# A minibinder against a DNA gyrase inhibitor from Eubacteriales

The target was a DNA gyrase inhibitor from Eubacteriales, possibly a single domain of the full protein. Its site combined two helical stretches, several strands and the loops beside them. The binder had 74 residues, folded as an N-terminal tail and three helices. No binding was measured: every structure and outcome here was computed.

Target sequence: MVEESSFSHGVTLDALDNAGKLITVENLDSFTVIYERKKGNYHQLPLEWCRFIEKYEHLATEETLYMECTIDDPTITDEDHCMYDLCQTVSSEQLVLKKNEHILLQNFQGGKYAAYHFKGFSQFLFMVYQEIFCRWFSKTGNQLDERRPIFDIYRLVGEDGYMEIDICFPLK

Starting binder: MIFFSFFEMSEDEEELYDLFMEQIREILEIDDPEEAYEKLKELYQEIQEVSPELYNLFMIDFKFALRRLYRSFN

Predicted structure:
Amino acid sequence: MVEESSFSHGVTLDALDNAGKLITVENLDSFTVIYERKKGNYHQLPLEWCRFIEKYEHLATEETLYMECTIDDPTITDEDHCMYDLCQTVSSEQLVLKKNEHILLQNFQGGKYAAYHFKGFSQFLFMVYQEIFCRWFSKTGNQLDERRPIFDIYRLVGEDGYMEIDICFPLK
Amino acid sequence: MIFFSFFEMSEDEEELYDLFMEQIREILEIDDPEEAYEKLKELYQEIQEVSPELYNLFMIDFKFALRRLYRSFN
Repeated sequence: MVEESSFSHGVTLDALDNAGKLITVENLDSFTVIYERKKGNYHQLPLEWCRFIEKYEHLATEETLYMECTIDDPTITDEDHCMYDLCQTVSSEQLVLKKNEHILLQNFQGGKYAAYHFKGFSQFLFMVYQEIFCRWFSKTGNQLDERRPIFDIYRLVGEDGYMEIDICFPLK
Repeated sequence: MIFFSFFEMSEDEEELYDLFMEQIREILEIDDPEEAYEKLKELYQEIQEVSPELYNLFMIDFKFALRRLYRSFN
């Protein structure tokens, strides 16, 4: 049995055949999300996600995507002062929501993005980030747009550590 | 990450976390980006062997560390 084919222990992942096939380059329209900006240690993310999802579940639909934007680098910024956004996409009907003290909206700037379409287990994420930052940019000649945030779209989170996420990074 | 919920560190694990975090910061001070990358990879493997649960707490740290090394390869 090939170890690379066990990247997801029950699902064959075509990523091992060609790393470039898992990364797509897309032009995205600008879009708006419900968001909350949190400050503190990233270890609190699971708890803060539970609170966020419960708070806004009455606005969620089958099309809702959850997005995580880690803003501050914990290797530079004191961990207790790192900021991050938790986000939930909105439908076009929901865009008519009146601004009030209970719901904040933010616009994500559209443009050129690359997305790594990950399906697998968390122990493989180091290799994913290695492929993105240490190989894909050099191989393709693309450049990260440092003016816009990297963000993750959570499509599925399993109980056994299996997950399906899009790691989205803006390109110049 | 959502799926990292509910891992509570013991006092010994908190000490290990602090030790590993300091090693990440030290590795990122290395001038040679290829050397820094290789040491980061070795540390990632060490953490995973010690505790897969503790390893998950470093995923955001590793993401940012590798992003910083991207700048060094440019």

Binder helix 3 ran through the site, reaching both the target's D72–I76 loop and its helix bearing F126, Y129 and F133. Helix 2 also covered target F126, while Y17 in helix 1 hydrogen-bonded to target H43 and E79. The tail lay near target V157.

A script chose the mutations, always in the binder, and each mutant was compared with the template, the best design so far. Mutations came in threes, so single effects can only be inferred.

## Helix 3 and the F126 patch

F4K, Y44Q and M59Q were likely, relative to the template, very detrimental to binding. Binder Y44 had packed on target F126 and bonded to the Q123 backbone, whereas Q44 made no lasting contact. The binder settled differently, with position 59 moving from target L125 to N142–L144. Glutamines probably covered this hydrophobic patch poorly.

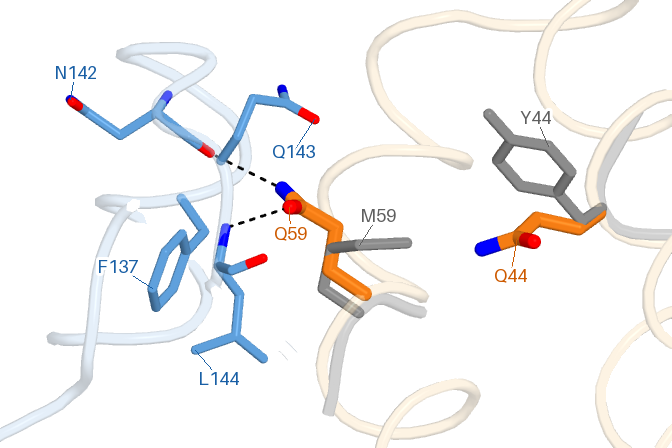
M59Q and Y44Q with target F137 and N142–L144, the old binder laid onto the new pose; old side chains are gray, new ones orange and target residues blue. Here and below, any dashes link polar atoms that lie close in one sampled model; a bond that most other predictions lack is treated as absent in the text.

With F6N, K63N and F64V, the binder was predicted to hold the target far less firmly. No reliable placement emerged. Binder K63 had paired with target D152 and bonded to T70, and F64 had rested on T70 and D72–P74. Asparagine cannot form that salt bridge, and valine offers much less surface.

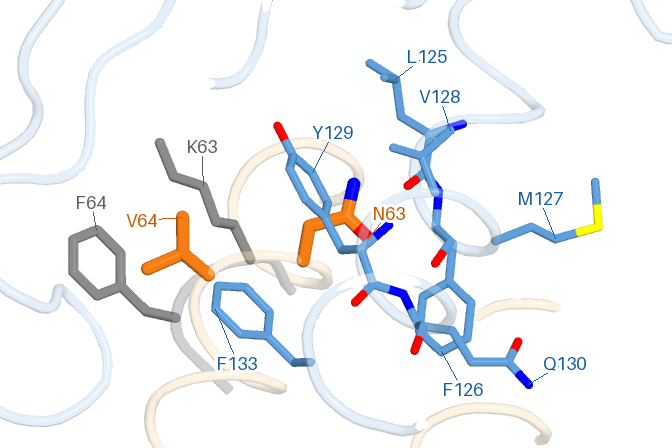
K63N and F64V with target L125–Q130 and F133, the mutant laid onto the earlier pose.

Modelling placed I2L, F4N and F62Y about level with the template. In the tail, L2 added target V157 to its contacts with W49 and Y154, and position 4 stayed peripheral. Binder Y62 kept its ring on target F126, although L40 and K41 lost contact there.

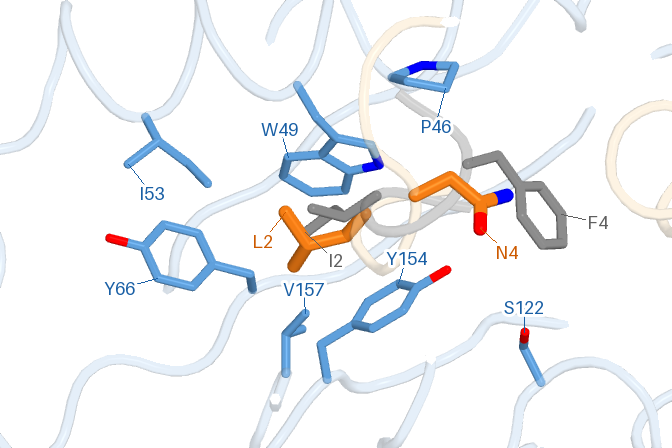
I2L and F4N with target P46, W49, S122, Y154 and V157.

## The D72–I76 loop and the Q130 helix

Once F4Q, Y37N and F64N were made, the predicted interaction was badly undermined. Binder N37 still bonded to target Q130 but lost C134, and N64 left the T70–P74 surface for C82. The pose shifted and binder Y17 lost its hydrogen bonds. A small amide seemed a poor substitute for the ring at 64.

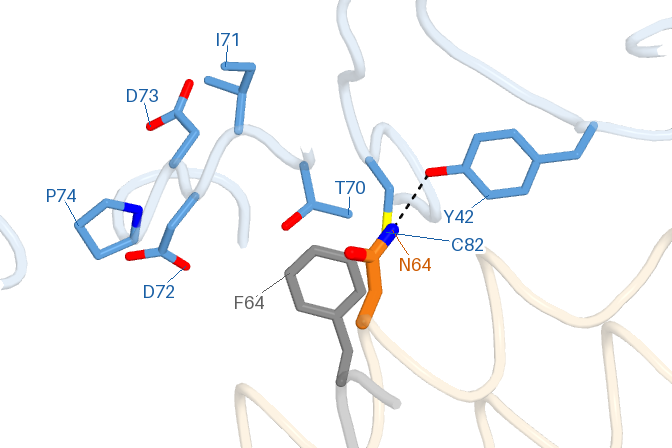
F64N with target Y42, T70–P74 and C82.

R25L, Y37M and R68E were also likely to be very detrimental to binding. L25 gave up only marginal contacts, but M37 could not bond to target Q130. Binder R68 had engaged target T75 and I76; its replacement put a negative charge near D72. Repulsion from this acidic loop may have contributed to the shifted pose.

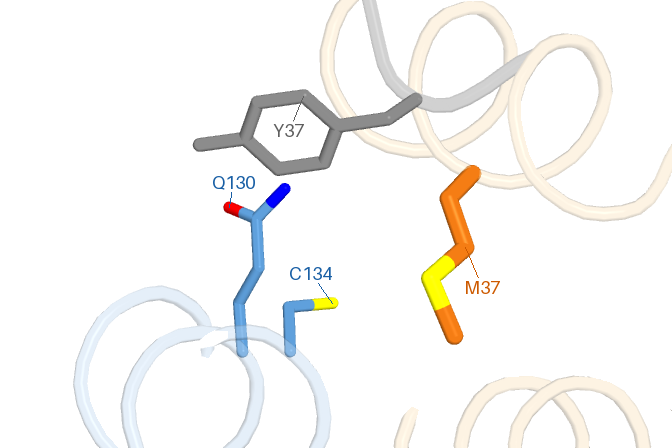
Y37M with target Q130 and C134.

With F3Y, F64L and R67S, the modelled binder held the target less firmly. Y3 gained a backbone bond to target V157, but L64 covered only D73 and P74. Serine at 67 lost the arginine's salt bridge to target E146 and its packing on L144 and I150, which probably outweighed the tail's gain.

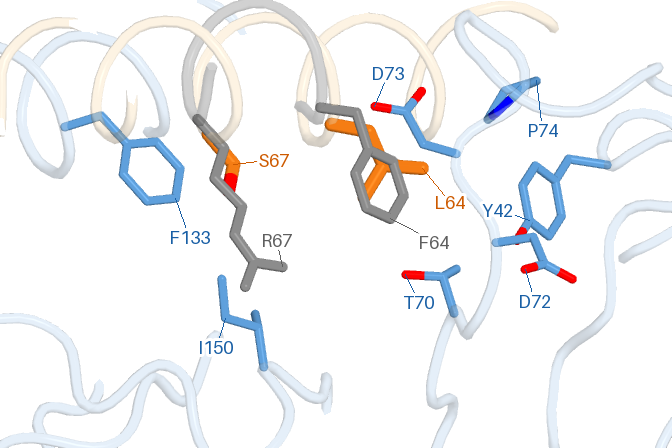
F64L and R67S with target T70, D72–P74, F133 and I150.

L28Q, F64L and Y70Q fell far below the template in predicted binding. The complex could not be modelled with confidence. Binder L28 had touched target T75, and binder Y70 had packed on F133, F137 and L144. Since F64L had appeared in a milder loss, the glutamines were plausible contributors.

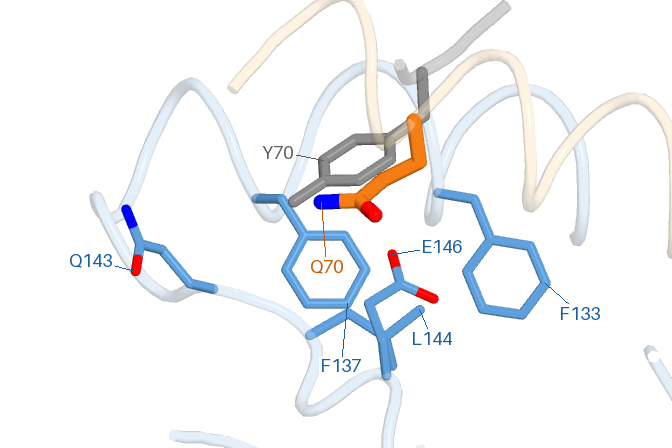
Y70Q with target F133, F137, Q143, L144 and E146.

After Y37K, K63R and L66A, the computed interaction was severely weakened. Again no pose was convincing. The mutations removed the binder's ring beside target Q130, reshaped the partner of D152 and trimmed a leucine lying on F126, Y129 and F133. Keeping a positive charge at 63 did not rescue the combination.

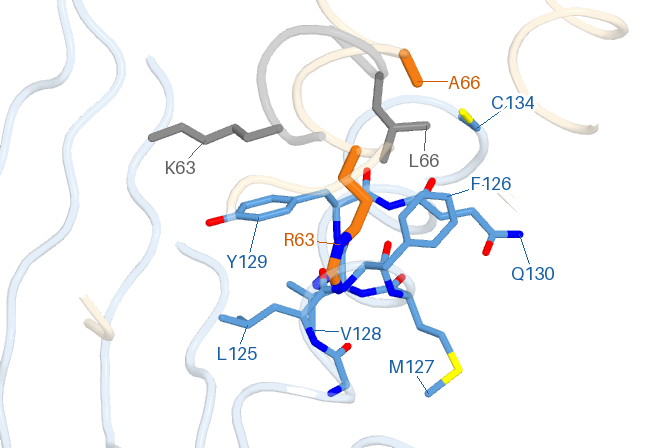
K63R and L66A with target F124–Q130 and C134, the mutant laid onto the earlier pose.

L57A, F64I and L66A were likely about neutral for binding. A57 only grazed target H43, and binder Y17 lost its hydrogen bonds. However, I64 kept T70, D73 and P74 and added Y42, A66 touched Y129 and Q130, and the tail gained backbone bonds to V157. Alanine at 66 was thus tolerable, pointing suspicion in the previous mutant toward Y37K or K63R. The starting design remained the template.

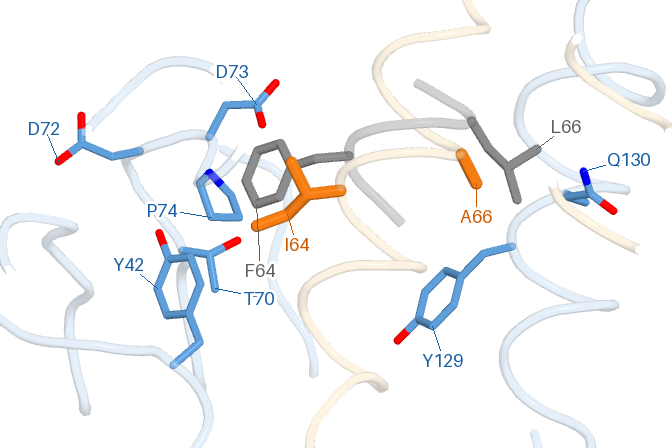
F64I and L66A with target Y42, T70, D72–P74, Y129 and Q130.

## The V157 strand and the Q123 helix

With I2L, F3N and P52L, the binder was predicted to hold the target more firmly. Binder L2 now packed among target I53, Y66, Y154, L156 and V157. Where F3 had simply leaned on V157, N3 bonded to its backbone, as did M1, and F4 settled on P46 and W49. In helix 3, L52 reached target Q123, where proline had made no steady contact. I2L had appeared in a neutral mutant, so the gain probably needed F3N, P52L or both. This became the template.

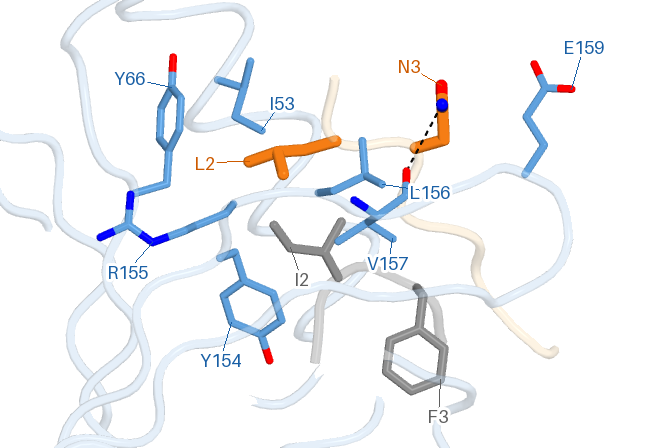
I2L and F3N with target I53, Y66, Y154–V157 and E159, the old binder laid onto the new pose.

Modelling placed M21H, K41F and M59I above the new template. H21 kept target E79 but lost T75, and I59 stayed on L125. Binder F41 extended from target F126 to M127, which Y44 also reached, while Q48 engaged Q123. An aromatic ring plausibly suited this greasy patch better than lysine, though no mutant isolated it. All three mutations were carried forward.

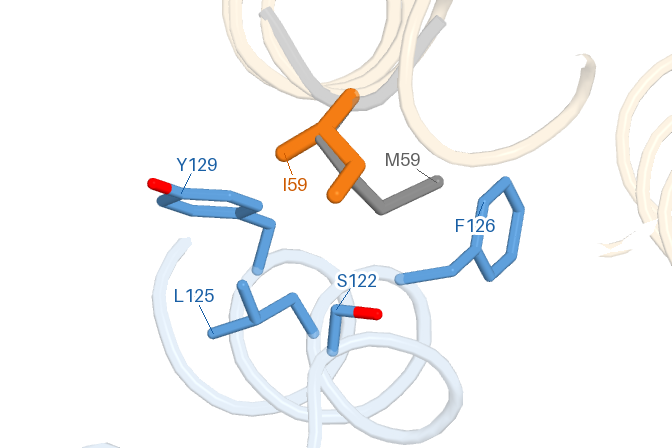
M59I with target S122, L125, F126 and Y129.

Once I60M, F64Q and Y70N were made, the predicted interaction was greatly undermined. Binder M60 traded target P74 for E68. Q64 bonded to target T70 but abandoned D72–P74, and N70 kept only F133, losing F137 and L144. A new hydrogen bond apparently could not repay the loss of two rings.

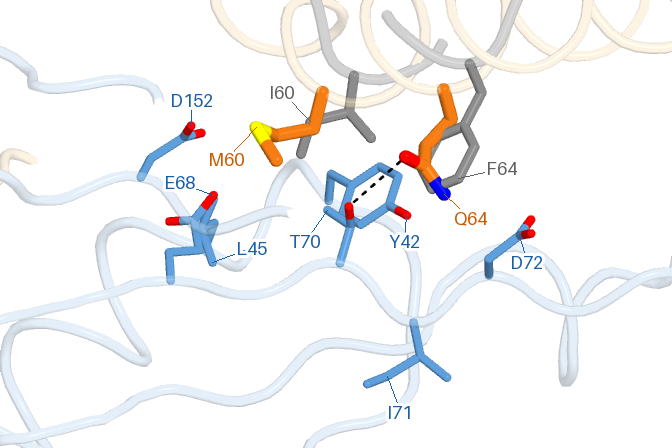
I60M and F64Q with target Y42, L45, E68, T70–D72 and D152.

F6V, Q48V and Y55H were likely neutral for binding. V6 kept target L47 and added P46. V48 and H55 still packed on target Q123 but lost their hydrogen bonds to that helix's backbone. Binder Y44 regained one, perhaps compensating.

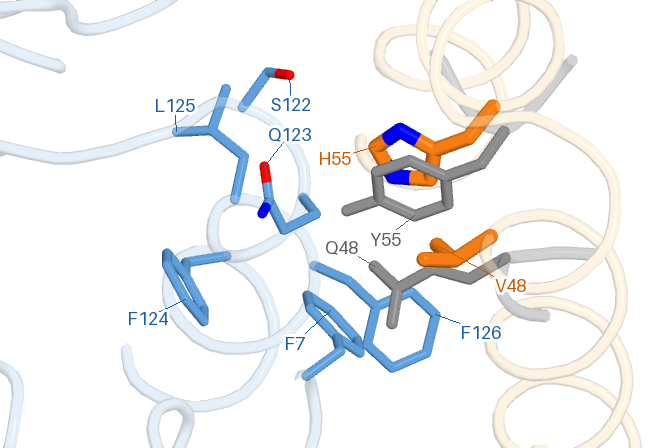
Y55H and Q48V with target F7 and S122–F126.

With S5K, R25K and Q48V, the modelled binder held the target about as firmly. K5 reached target E159, and K25 stayed on T75 as the arginine had. V48 lost Q123, whose backbone binder Y44 again picked up, so glutamine at 48 looked dispensable.

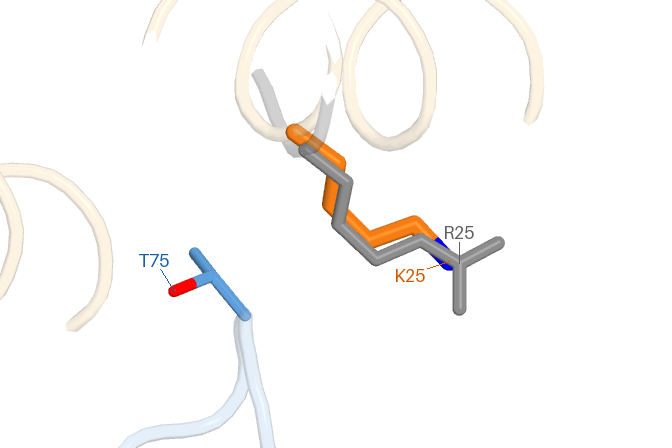
R25K with target T75.

## The H43 helix and its surroundings

Predictions put L40I, L57G and L66F below the template. I40 stayed on target F126, and binder F66 added F133 and C134. G57, however, scarcely reached target H43, and binder Y17 lost its hydrogen bonds. Alanine had been tolerated at 57 with similar losses, so glycine's poor helix propensity or crowding by F66 may have mattered.

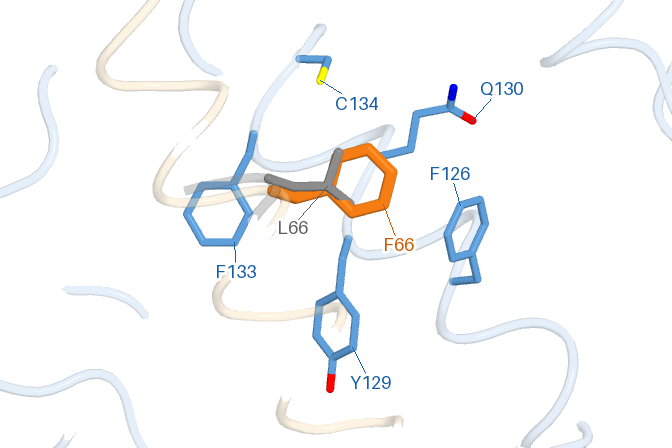
L66F with target F126, Y129, Q130, F133 and C134.

After M1W, F6M and F64R, the computed interaction was much weaker. W1 kept its backbone bond to target V157, and M6 stayed on L47. R64 retained target T70 but left D72–P74 and bonded to the H81 backbone, while binder Y17 lost its hydrogen bonds. Despite the nearby acids, this spot seemed to prefer nonpolar packing to positive charge.

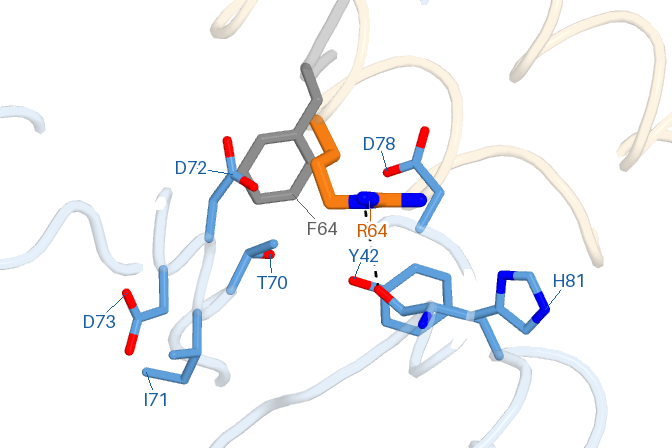
F64R with target Y42, T70–D73, D78 and H81.

F6M, Y37T and L57F were likely detrimental to binding. M6 added target P46 and F57 stayed on H43, though binder Y17 lost its bond to that histidine. T37 no longer bonded to target Q130, probably being too short, and binder F41 slipped off M127.

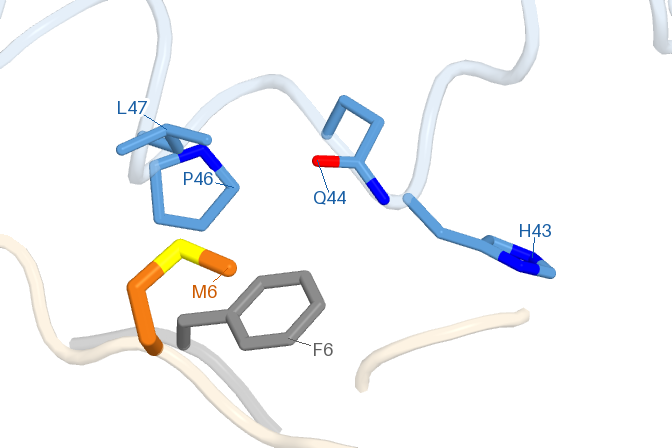
F6M with target H43, Q44, P46 and L47.

## What this target wants

The best design carried I2L, F3N, M21H, K41F, P52L and M59I. It was predicted to bind far better than the starting design, with a confidently modelled interface.

Final binder: MLNFSFFEMSEDEEELYDLFHEQIREILEIDDPEEAYEKLFELYQEIQEVSLELYNLFIIDFKFALRRLYRSFN

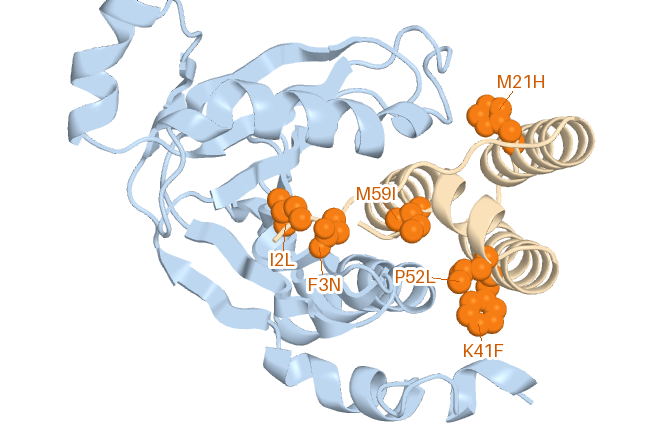
The final complex, target pale blue and binder pale orange, with side chains that differ from the start as orange spheres.

The predictions favored a hydrophobic helix 3 with well-placed basic residues. Binder position 64 wanted phenylalanine, or possibly isoleucine, against target T70–P74; every mutant with a polar residue there fared far worse. They also favored keeping binder Y70 on target F133 and F137, K63 by D152, R67 by E146 and R68 by the acidic loop.

The target's L125–M127 patch suited nonpolar and aromatic side chains, such as binder F41, Y44 and I59. Every mutant replacing binder Y37, the partner of target Q130, lost ground. The bonds from binder Y17 to target H43 and E79 often broke in weaker mutants, though one neutral mutant did without them. In the tail, the predictions favored L2 in its hydrophobic pocket and backbone pairing with target V157, with L52 on Q123 at the other edge.

Binder positions 48 and 55 looked more forgiving. The changes to avoid, on these predictions, were small polar residues in place of the rings at 37, 44, 64 and 70, an acid at 68, and glycine within helix 3.